# Side-chain swaps in a minibinder for a streptococcal PRD protein

A lone histidine stood out among the leucines, isoleucines and aromatic rings of the largely helical binding site. The target was the M protein trans-acting positive regulator PRD domain-containing protein of Streptococcus agalactiae, possibly just one domain of it, and the binder had 63 residues. Every structure and outcome here came from computer prediction, and none was measured.

Target sequence: LTISALLECLHKIIDRLYYFIPDFYFLNTSRLSYSKDLYHLLDKGLADIFNLKGGNFTFSKHETVLLTMQLSNLIETFLAPLSVYVISSSNIRLQTYQVMLNQYFTSKIAEFFFVNYQTTQIDEKLLKKADIIIAERRYISSLKNDSGVAIQDILEIGMNNKQYHELLLQAIIEKRDQKVFEYISKMKHKIL

Starting binder: NFDKEIQKMLKKLKKLKSPDARALYKFFEKHYEKPKKNPPYSELFLSLMKFIFKIFMAIEEKK

Predicted structure:
């Protein structure tokens, strides 16, 4: 039950506010990993709700951070894997990267598509739907990149596996955070 | 107004078969009466529940 952790968090906050209990928990939120963009969206949204009601019932920063983390976890269970295209003129390089990338990333986080641009005609409409493009510099220079697609040089992935995996992991995390934020932003717009 | 808004959300949740929809239904049903008896708290509860309900319904529609 993916919503249960969110509901437990809300239950504790509601009980604290209902009984007028101060937030006694000290939590160093600077050490927690959470989407700052989603936090600001939630913090503003909750403030708007409570300011309109004129109450003393407000969330603490710690409560808002925890709610952000639980909401992100819930949304992530419904996100499709990121679409990552790996594009090269070398089948040997593509095979090497396929082995390497499948060792480090689960198919739930990212789905990798390995394409040789000299043997396969790549549909530009399909590339516009990609979340990340990893390609040779020559191919990258021929692309017109729309906003929202992260492009990485394939040579940066291949030589120092630890450094390149950290860079790709960071790009994946940033893109997933962007997707969660966009999902919530669309939802707020449609509902408001 | 409080009863009307809560019952409207409960009715929509009851039509959904997902385990998360049932969990949210039980959460609203369990905590509904306490805020009803305390008007400042009921306004807070309603606002939070409407916010969570809108998020949940958008997620369910997208699947």
């Amino acid at each position: 039950l993916t919503i249960s952790a969110l509901l437990e968090c809300l239950h504790k906050i509601i009980d604290r506010l209902y009984y007028f209990i101060p937030d006694f928990y000290f939590l160093n939120t600077s050490r927690l990993s959470y989407s700052k963009d989603l936090y600001h969206l939630l913090d503003k949204g909750l403030a708007d709700i409570f300011n309109l009601k004129g109450g003393n019932f407000t969330f603490s920063k710690h409560e808002t951070v925890l709610l952000t983390m639980q909401l992100s976890n819930l949304i992530e269970t419904f996100l499709a894997p990121l679409s990552v295209y790996v594009i090269s003129s070398s089948n040997i390089r593509l095979q090497t990267y396929q082995v390497m990338l499948n060792q480090y990333f689960t198919s739930k986080i990212a789905e990798f598509f390995f394409v040789n641009y000299q043997t396969t005609q790549i549909d530009e409409k399909l590339l516009k739907k990609a979340d990340i493009i990893i390609a040779e510099r020559r191919y990258i220079s021929s692309l017109k990149n729309d906003s929202g697609v992260a492009i990485q040089d394939i040579l940066e992935i291949g030589m120092n596996n630890k450094q390149y995996h950290e860079l790709l992991l960071q790009a994946i995390i940033e893109k997933r955070d962007q997707k969660v934020f966009e999902y919530i932003s669309k939802m707020k717009h449609k509902i408001l | 107004n409080f009863d009307k808004e809560i019952q409207k959300m409960l009715k929509k949740l009851k039509k959904l078969k997902s385990p998360d929809a049932r969990a949210l239904y039980k959460f609203f049903e369990k905590h509904y009466e306490k805020p009803k008896k305390n008007p400042p708290y009921s306004e807070l509860f309603l606002s939070l529940m409407k916010f969570i309900f809108k998020i949940f319904m958008a997620i369910e529609e997208k699947k």

The starting binder met the target through its second and third helices and the loop between them. Each candidate carried swaps in the binder and was compared with the current lead, the best design up to that point.

## Tyr41 to Glu

Binder Tyr41, in helix 3, lay against target Leu17 and Tyr18 and hydrogen-bonded to the backbone of Ile14. With Glu there, the candidate performed on a par with the start in silico and was not kept. Its placement was uncertain, so the tie said little about the ring's value.

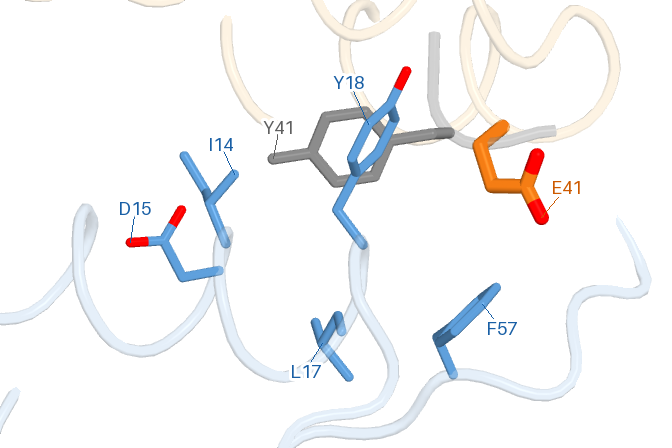
Tyr41 to Glu near target Ile14, Leu17 and Tyr18, with the old side chain gray, the new one orange and target residues blue. Here and below, any dashes link polar atoms that lie close in one sampled model; only those that persist from model to model count as bonds in the text.

## Lys34 to Ala, Ile55 to Arg

Lys34 touched target Tyr18 and hydrogen-bonded to Tyr19, while Ile55 met target Leu71. The pair underperformed in silico and was dropped. No reliable binding mode emerged. Either losing the lysine's reach or putting a charge beside a leucine could have been responsible.

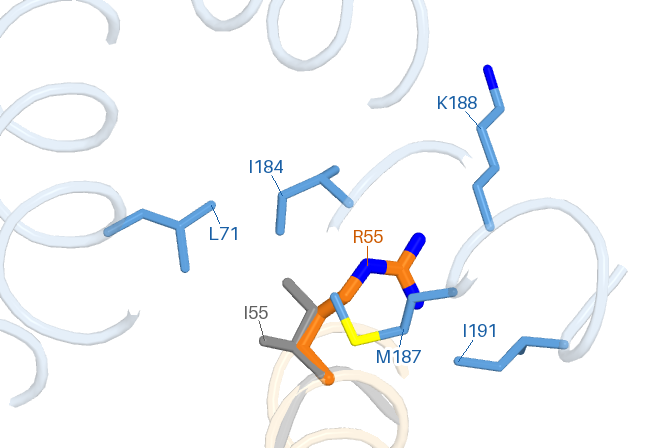
Ile55 to Arg, overlaid on the earlier design's pose, near target Leu71, Met187 and Ile191.

## Leu24 to Met

Leu24, in helix 2, rested on target Leu7. Methionine outperformed it in silico, making this candidate the current lead. Met24 reached both Ile3 and Leu7, suggesting that a longer, flexible chain suited this nonpolar patch. Elsewhere, binder Lys34 gained a salt bridge to target Asp15, and His31 lost its hydrogen bond to target His11.

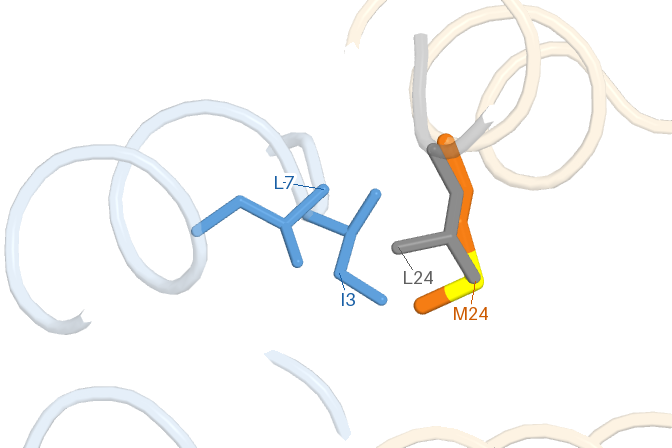
Leu24 to Met beside target Ile3 and Leu7.

## Phe45 to Gln

Phe45 only grazed target His11 and Ile14. The glutamine candidate underperformed in silico and was set aside. It could not be placed with confidence, and such light contacts did not explain the loss. The ring may have supported the binder's own helical packing.

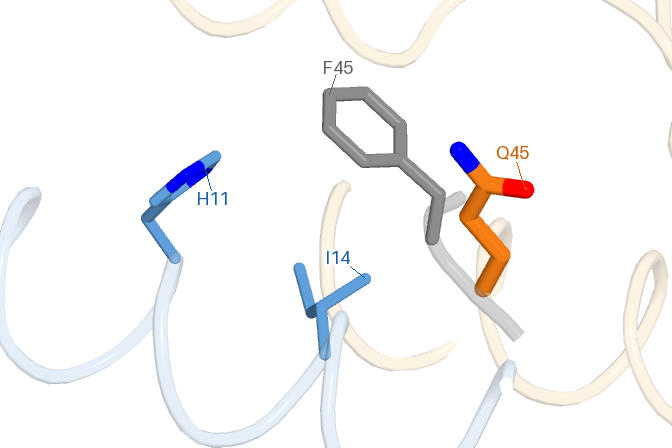
Phe45 to Gln near target His11 and Ile14.

## Asp20 to Asn, Lys54 to Asn, Lys62 to Leu

Asp20 touched target Ile3, Lys54 touched Ile191, and Lys62 lay on Tyr183, near the like charge of target Lys186. In silico the candidate was level with the current lead, which stayed. Each replacement kept the same packing partner, and removing these charges together brought no net benefit.

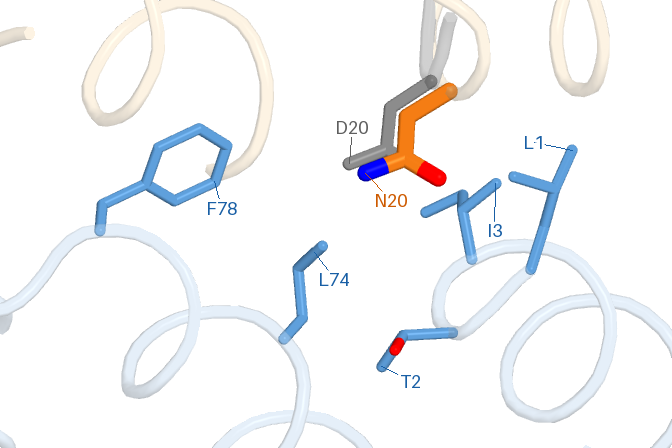
Asp20 to Asn near target Thr2, Ile3 and Phe78.

## Phe27 to Leu, Glu43 to Met

Phe27 covered target Leu7, Glu8 and His11, whereas Glu43 had no consistent partner. This combination underperformed by a wide margin in silico and was discarded. The complex became uncertain. Loss of the broad ring seemed the likelier cause, although it was not tested alone.

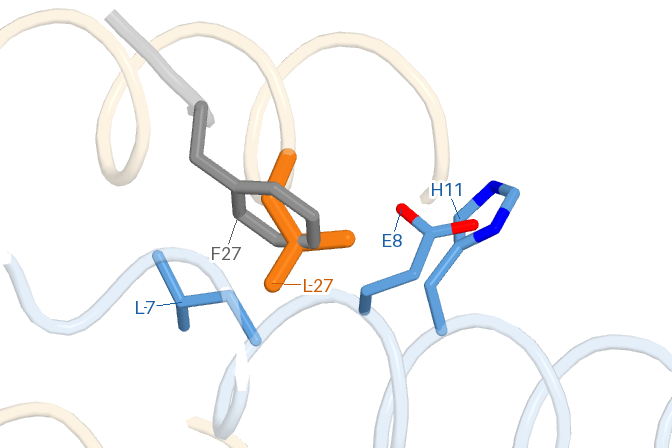
Phe27 to Leu beside target Leu7, Glu8 and His11.

## His31 to Glu, Leu48 to Met

His31 leaned on target His11, and Leu48 sat among target Leu10, Ile14, Phe50 and Phe59. Together the swaps greatly outperformed the current lead in silico, and both were carried forward.

Glu31 hydrogen-bonded to His11, despite the like charge of target Asp15 nearby. Met48 settled against Leu17 and Phe50, and binder Phe27 gained Leu10 and Ile14. A carboxylate is a good acceptor for a histidine NH, and methionine adapts to uneven pockets, so either could have helped.

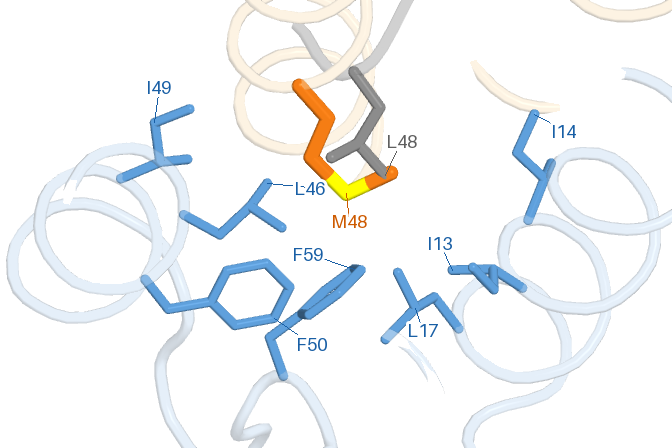
Leu48 to Met among target Ile14, Leu17, Phe50 and Phe59.

## Leu44 to Met

Leu44 was in contact with target Phe50. The current lead held, as methionine underperformed in silico. Met44 added Phe57, but binder Met48 shifted off Leu17 and Ser47 lost its hydrogen bond to target Lys53. Disturbing these neighbours may have cost more than the extra reach supplied.

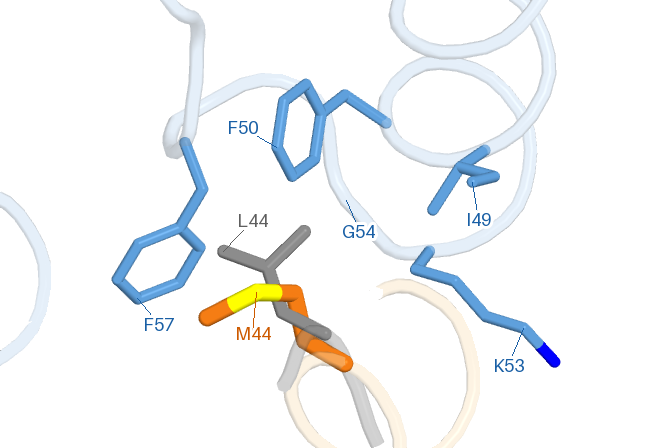
Leu44 to Met near target Phe50, Lys53 and Phe57.

## Tyr41 to Asp, Leu44 to Phe, Met48 to Glu

Tyr41 contacted target Ile14, Leu17 and Tyr18, Leu44 met Phe50, and Met48 bridged Leu17 and Phe50. The candidate underperformed heavily in silico and went no further. Asp41 only brushed target Gly55, Phe44 spread toward Phe57, and Glu48 hydrogen-bonded to Thr58. Carboxylates were probably poor replacements on this oily surface, though the larger ring could also have contributed.

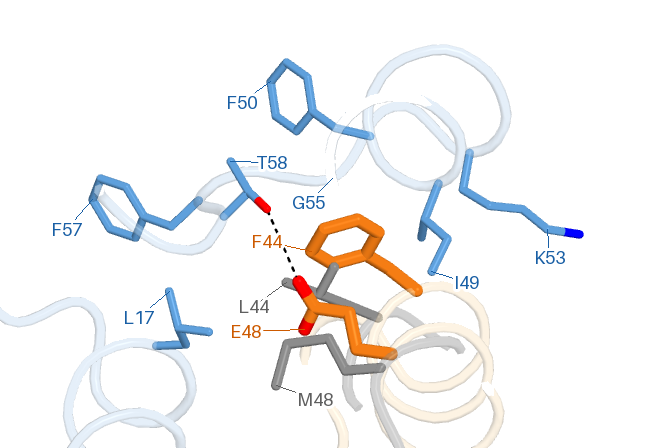
Leu44 to Phe and Met48 to Glu near target Phe50, Phe57 and Thr58.

## Lys54 to Leu, Lys62 to Tyr

Lys54 rested on target Ile191, while Lys62 lay against Tyr183 and hydrogen-bonded to its backbone. These swaps underperformed in silico and were left behind. Leu54 kept Ile191 and Tyr62 added Phe78 and Leu79, but binder Phe56 lost Ile3 and Ala58 lost Ile191. The contacts gave no clear explanation.

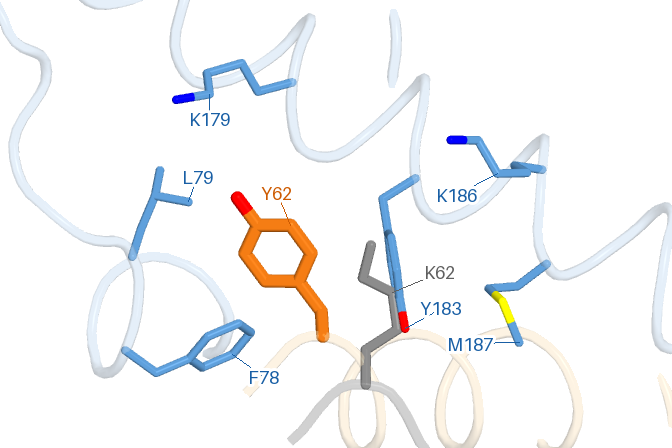
Lys62 to Tyr near target Phe78, Leu79 and Tyr183.

## Tyr41 to Phe, Lys62 to Val

Tyr41 still hydrogen-bonded to the backbone of target Ile14 beside Leu17 and Tyr18, and Lys62 still sat on Tyr183 near Lys186. Outperforming the current lead in silico, this candidate took its place.

Phe41 gave up the hydrogen bond but nestled against Ile14, Leu17, Tyr18 and Phe57. Val62 fitted among target Tyr183, Lys186, Met187 and Lys190. Better nonpolar packing at either position was plausible. Charge relief was a less convincing explanation, since the earlier candidates with Leu or Tyr at 62 had not advanced.

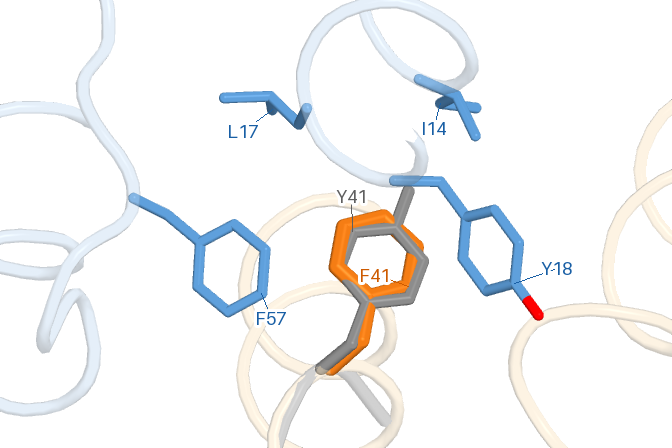
Tyr41 to Phe among target Ile14, Leu17, Tyr18 and Phe57.

## Leu44 to Phe, Phe45 to Lys

Leu44 now touched target Phe50 and Phe57, and Phe45 touched Ile14. A steep underperformance in silico ruled this pair out. Phe44 added Leu17 and Ile49, but Lys45 scarcely reached Ile14, and binder Phe27 lost that residue too. Crowding at 44 or a charge at 45 may have unsettled the neighbouring helix.

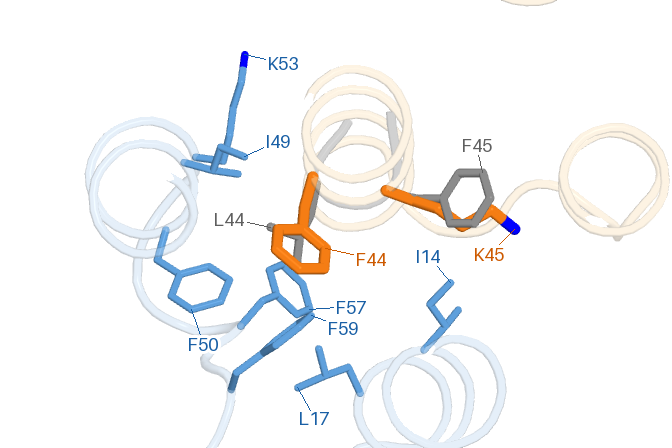
Leu44 to Phe and Phe45 to Lys near target Ile14, Leu17, Phe50 and Phe57.

## Phe27 to Lys, Lys63 to Phe

Phe27 spanned target Leu7, Leu10, His11 and Ile14. The terminal Lys63 touched Phe78 and made a backbone hydrogen bond to Tyr183. In silico the candidate severely underperformed the current lead, which was retained. As with Leu at 27, no dependable pose resulted, again pointing to the ring without isolating it.

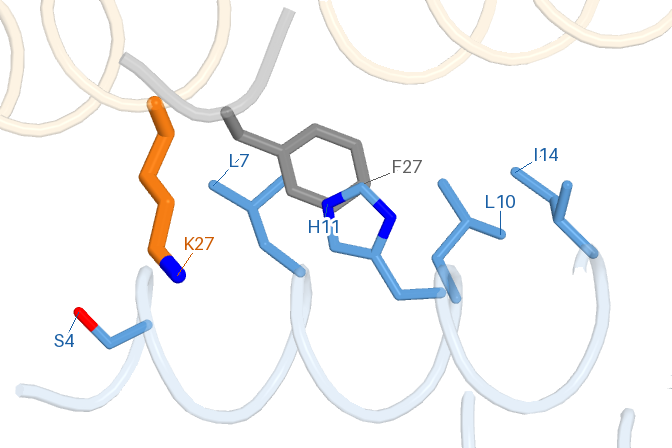
Phe27 to Lys beside target Leu7, Leu10, His11 and Ile14.

## Lys34 to Arg, Ile59 to Met, Glu60 to Met

Lys34 paired with target Asp15 and contacted Tyr18 and Tyr19. Ile59 sat among target Ile75, Phe78, Tyr183 and Met187, and Glu60 had no steady contact. The trio outperformed in silico and became the current lead.

Arg34 kept the salt bridge, though not the hydrogen bond to Tyr19. Met59 extended to Leu71 and Leu74, and Met60 reached Phe78. Fuller coverage of this hydrophobic pocket was a likely reason, but the swaps' effects could not be separated.

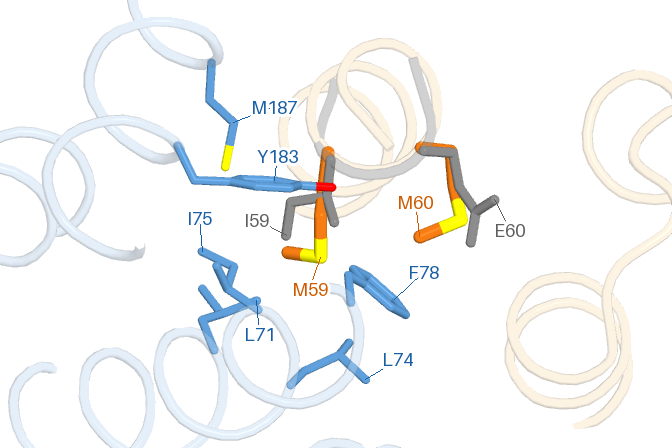
Ile59 to Met and Glu60 to Met near target Leu71, Leu74, Phe78 and Tyr183.

## Glu43 to Asp, Phe45 to Glu, Phe51 to His

Glu43 skimmed target Lys53, Phe45 met Ile14, and Phe51 lay across Leu42, Gly45, Leu46 and Ile49. This set underperformed in silico and was not adopted. Asp43 touched Lys53, while Glu45 and His51 found hydrogen bonds to the target backbone. Binder Phe41, however, lost Ile14 and Leu17. The new polar bonds apparently did not repay the lost hydrophobic packing.

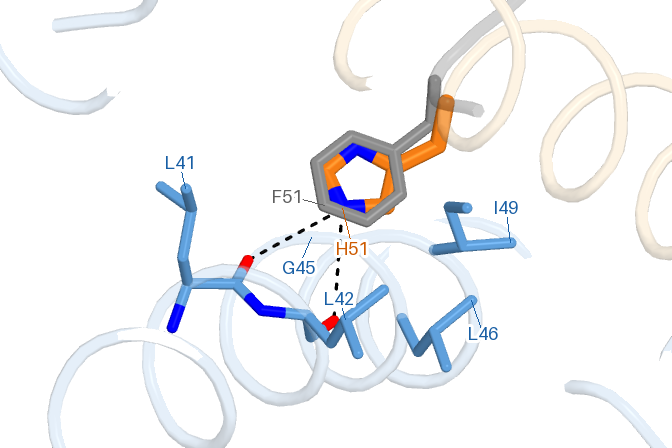
Phe51 to His beside target Leu41, Leu42, Leu46 and Ile49.

## Pro40 to Lys

Pro40 made only glancing contact with target Phe57. Lysine made no appreciable difference in silico, so proline stayed. Lys40 was just as peripheral, which probably explained the tolerance.

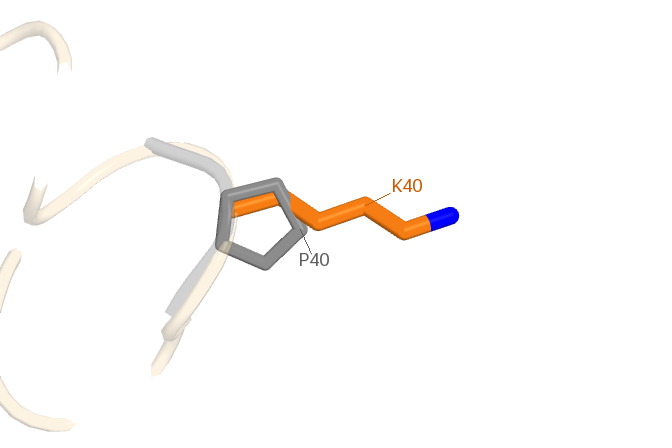
Pro40 to Lys, with no target residue close enough to draw.

## Phe41 to Ile, Leu44 to Asp, Phe45 to Leu

Phe41 touched target Ile14, Leu17, Tyr18 and Phe57, Leu44 met Phe50 and Phe57, and Phe45 met Ile14. The candidate underperformed in silico, leaving the current lead in place. Ile41 retained only Tyr18 and Asp44 only Phe50, although Leu45 added Leu17 and Tyr18. Uncovering Phe57 and placing an acid beside Phe50 may both have hurt.

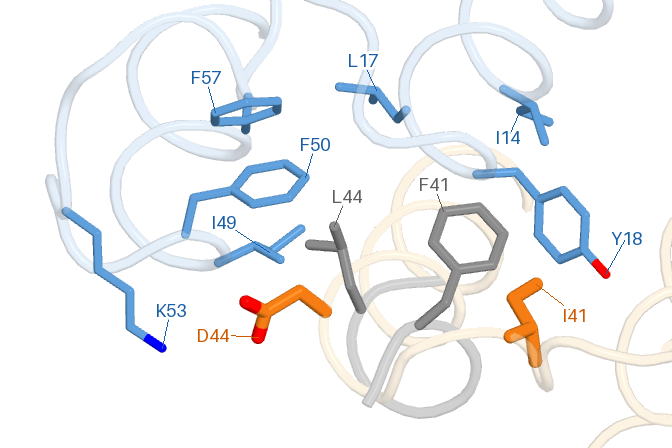
Leu44 to Asp and Phe41 to Ile near target Tyr18, Phe50 and Phe57.

## The final design and what the target wants

The best design came from the Lys34 to Arg, Ile59 to Met and Glu60 to Met candidate, which also inherited Met24, Glu31, Phe41, Met48 and Val62. It far outperformed the start in silico, with a confidently predicted interface.

Final binder: NFDKEIQKMLKKLKKLKSPDARAMYKFFEKEYERPKKNPPFSELFLSMMKFIFKIFMAMMEVK

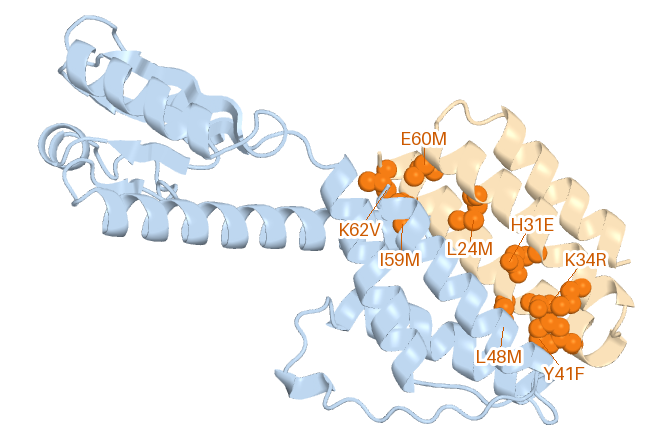
The final complex, with the target pale blue, the binder pale orange and side chains that differ from the start as orange spheres.

The predictions favored a mostly hydrophobic binder face with a few matched polar groups. On helix 2, that meant Met24 against target Leu7 and a Phe27 ring across Leu7, Leu10, His11 and Ile14. Beside them, Glu31 hydrogen-bonded to target His11 and Arg34 paired with Asp15.

On helix 3, the predictions favored rings at binder positions 41, 45 and 51, with Leu44 and Met48 against target Phe50. Met59, Met60 and the compact Val62 covered the region around target Phe78, Tyr183 and Met187. Only Met24, Leu44 and Phe45 were supported by swaps made alone, so the other preferences were less certain.

Candidates generally fared worse when they removed the ring at 27 or 45, replaced Leu44, or put charged or polar groups at 48, 51 or 55. Added contacts or hydrogen bonds often failed to help when existing packing was lost.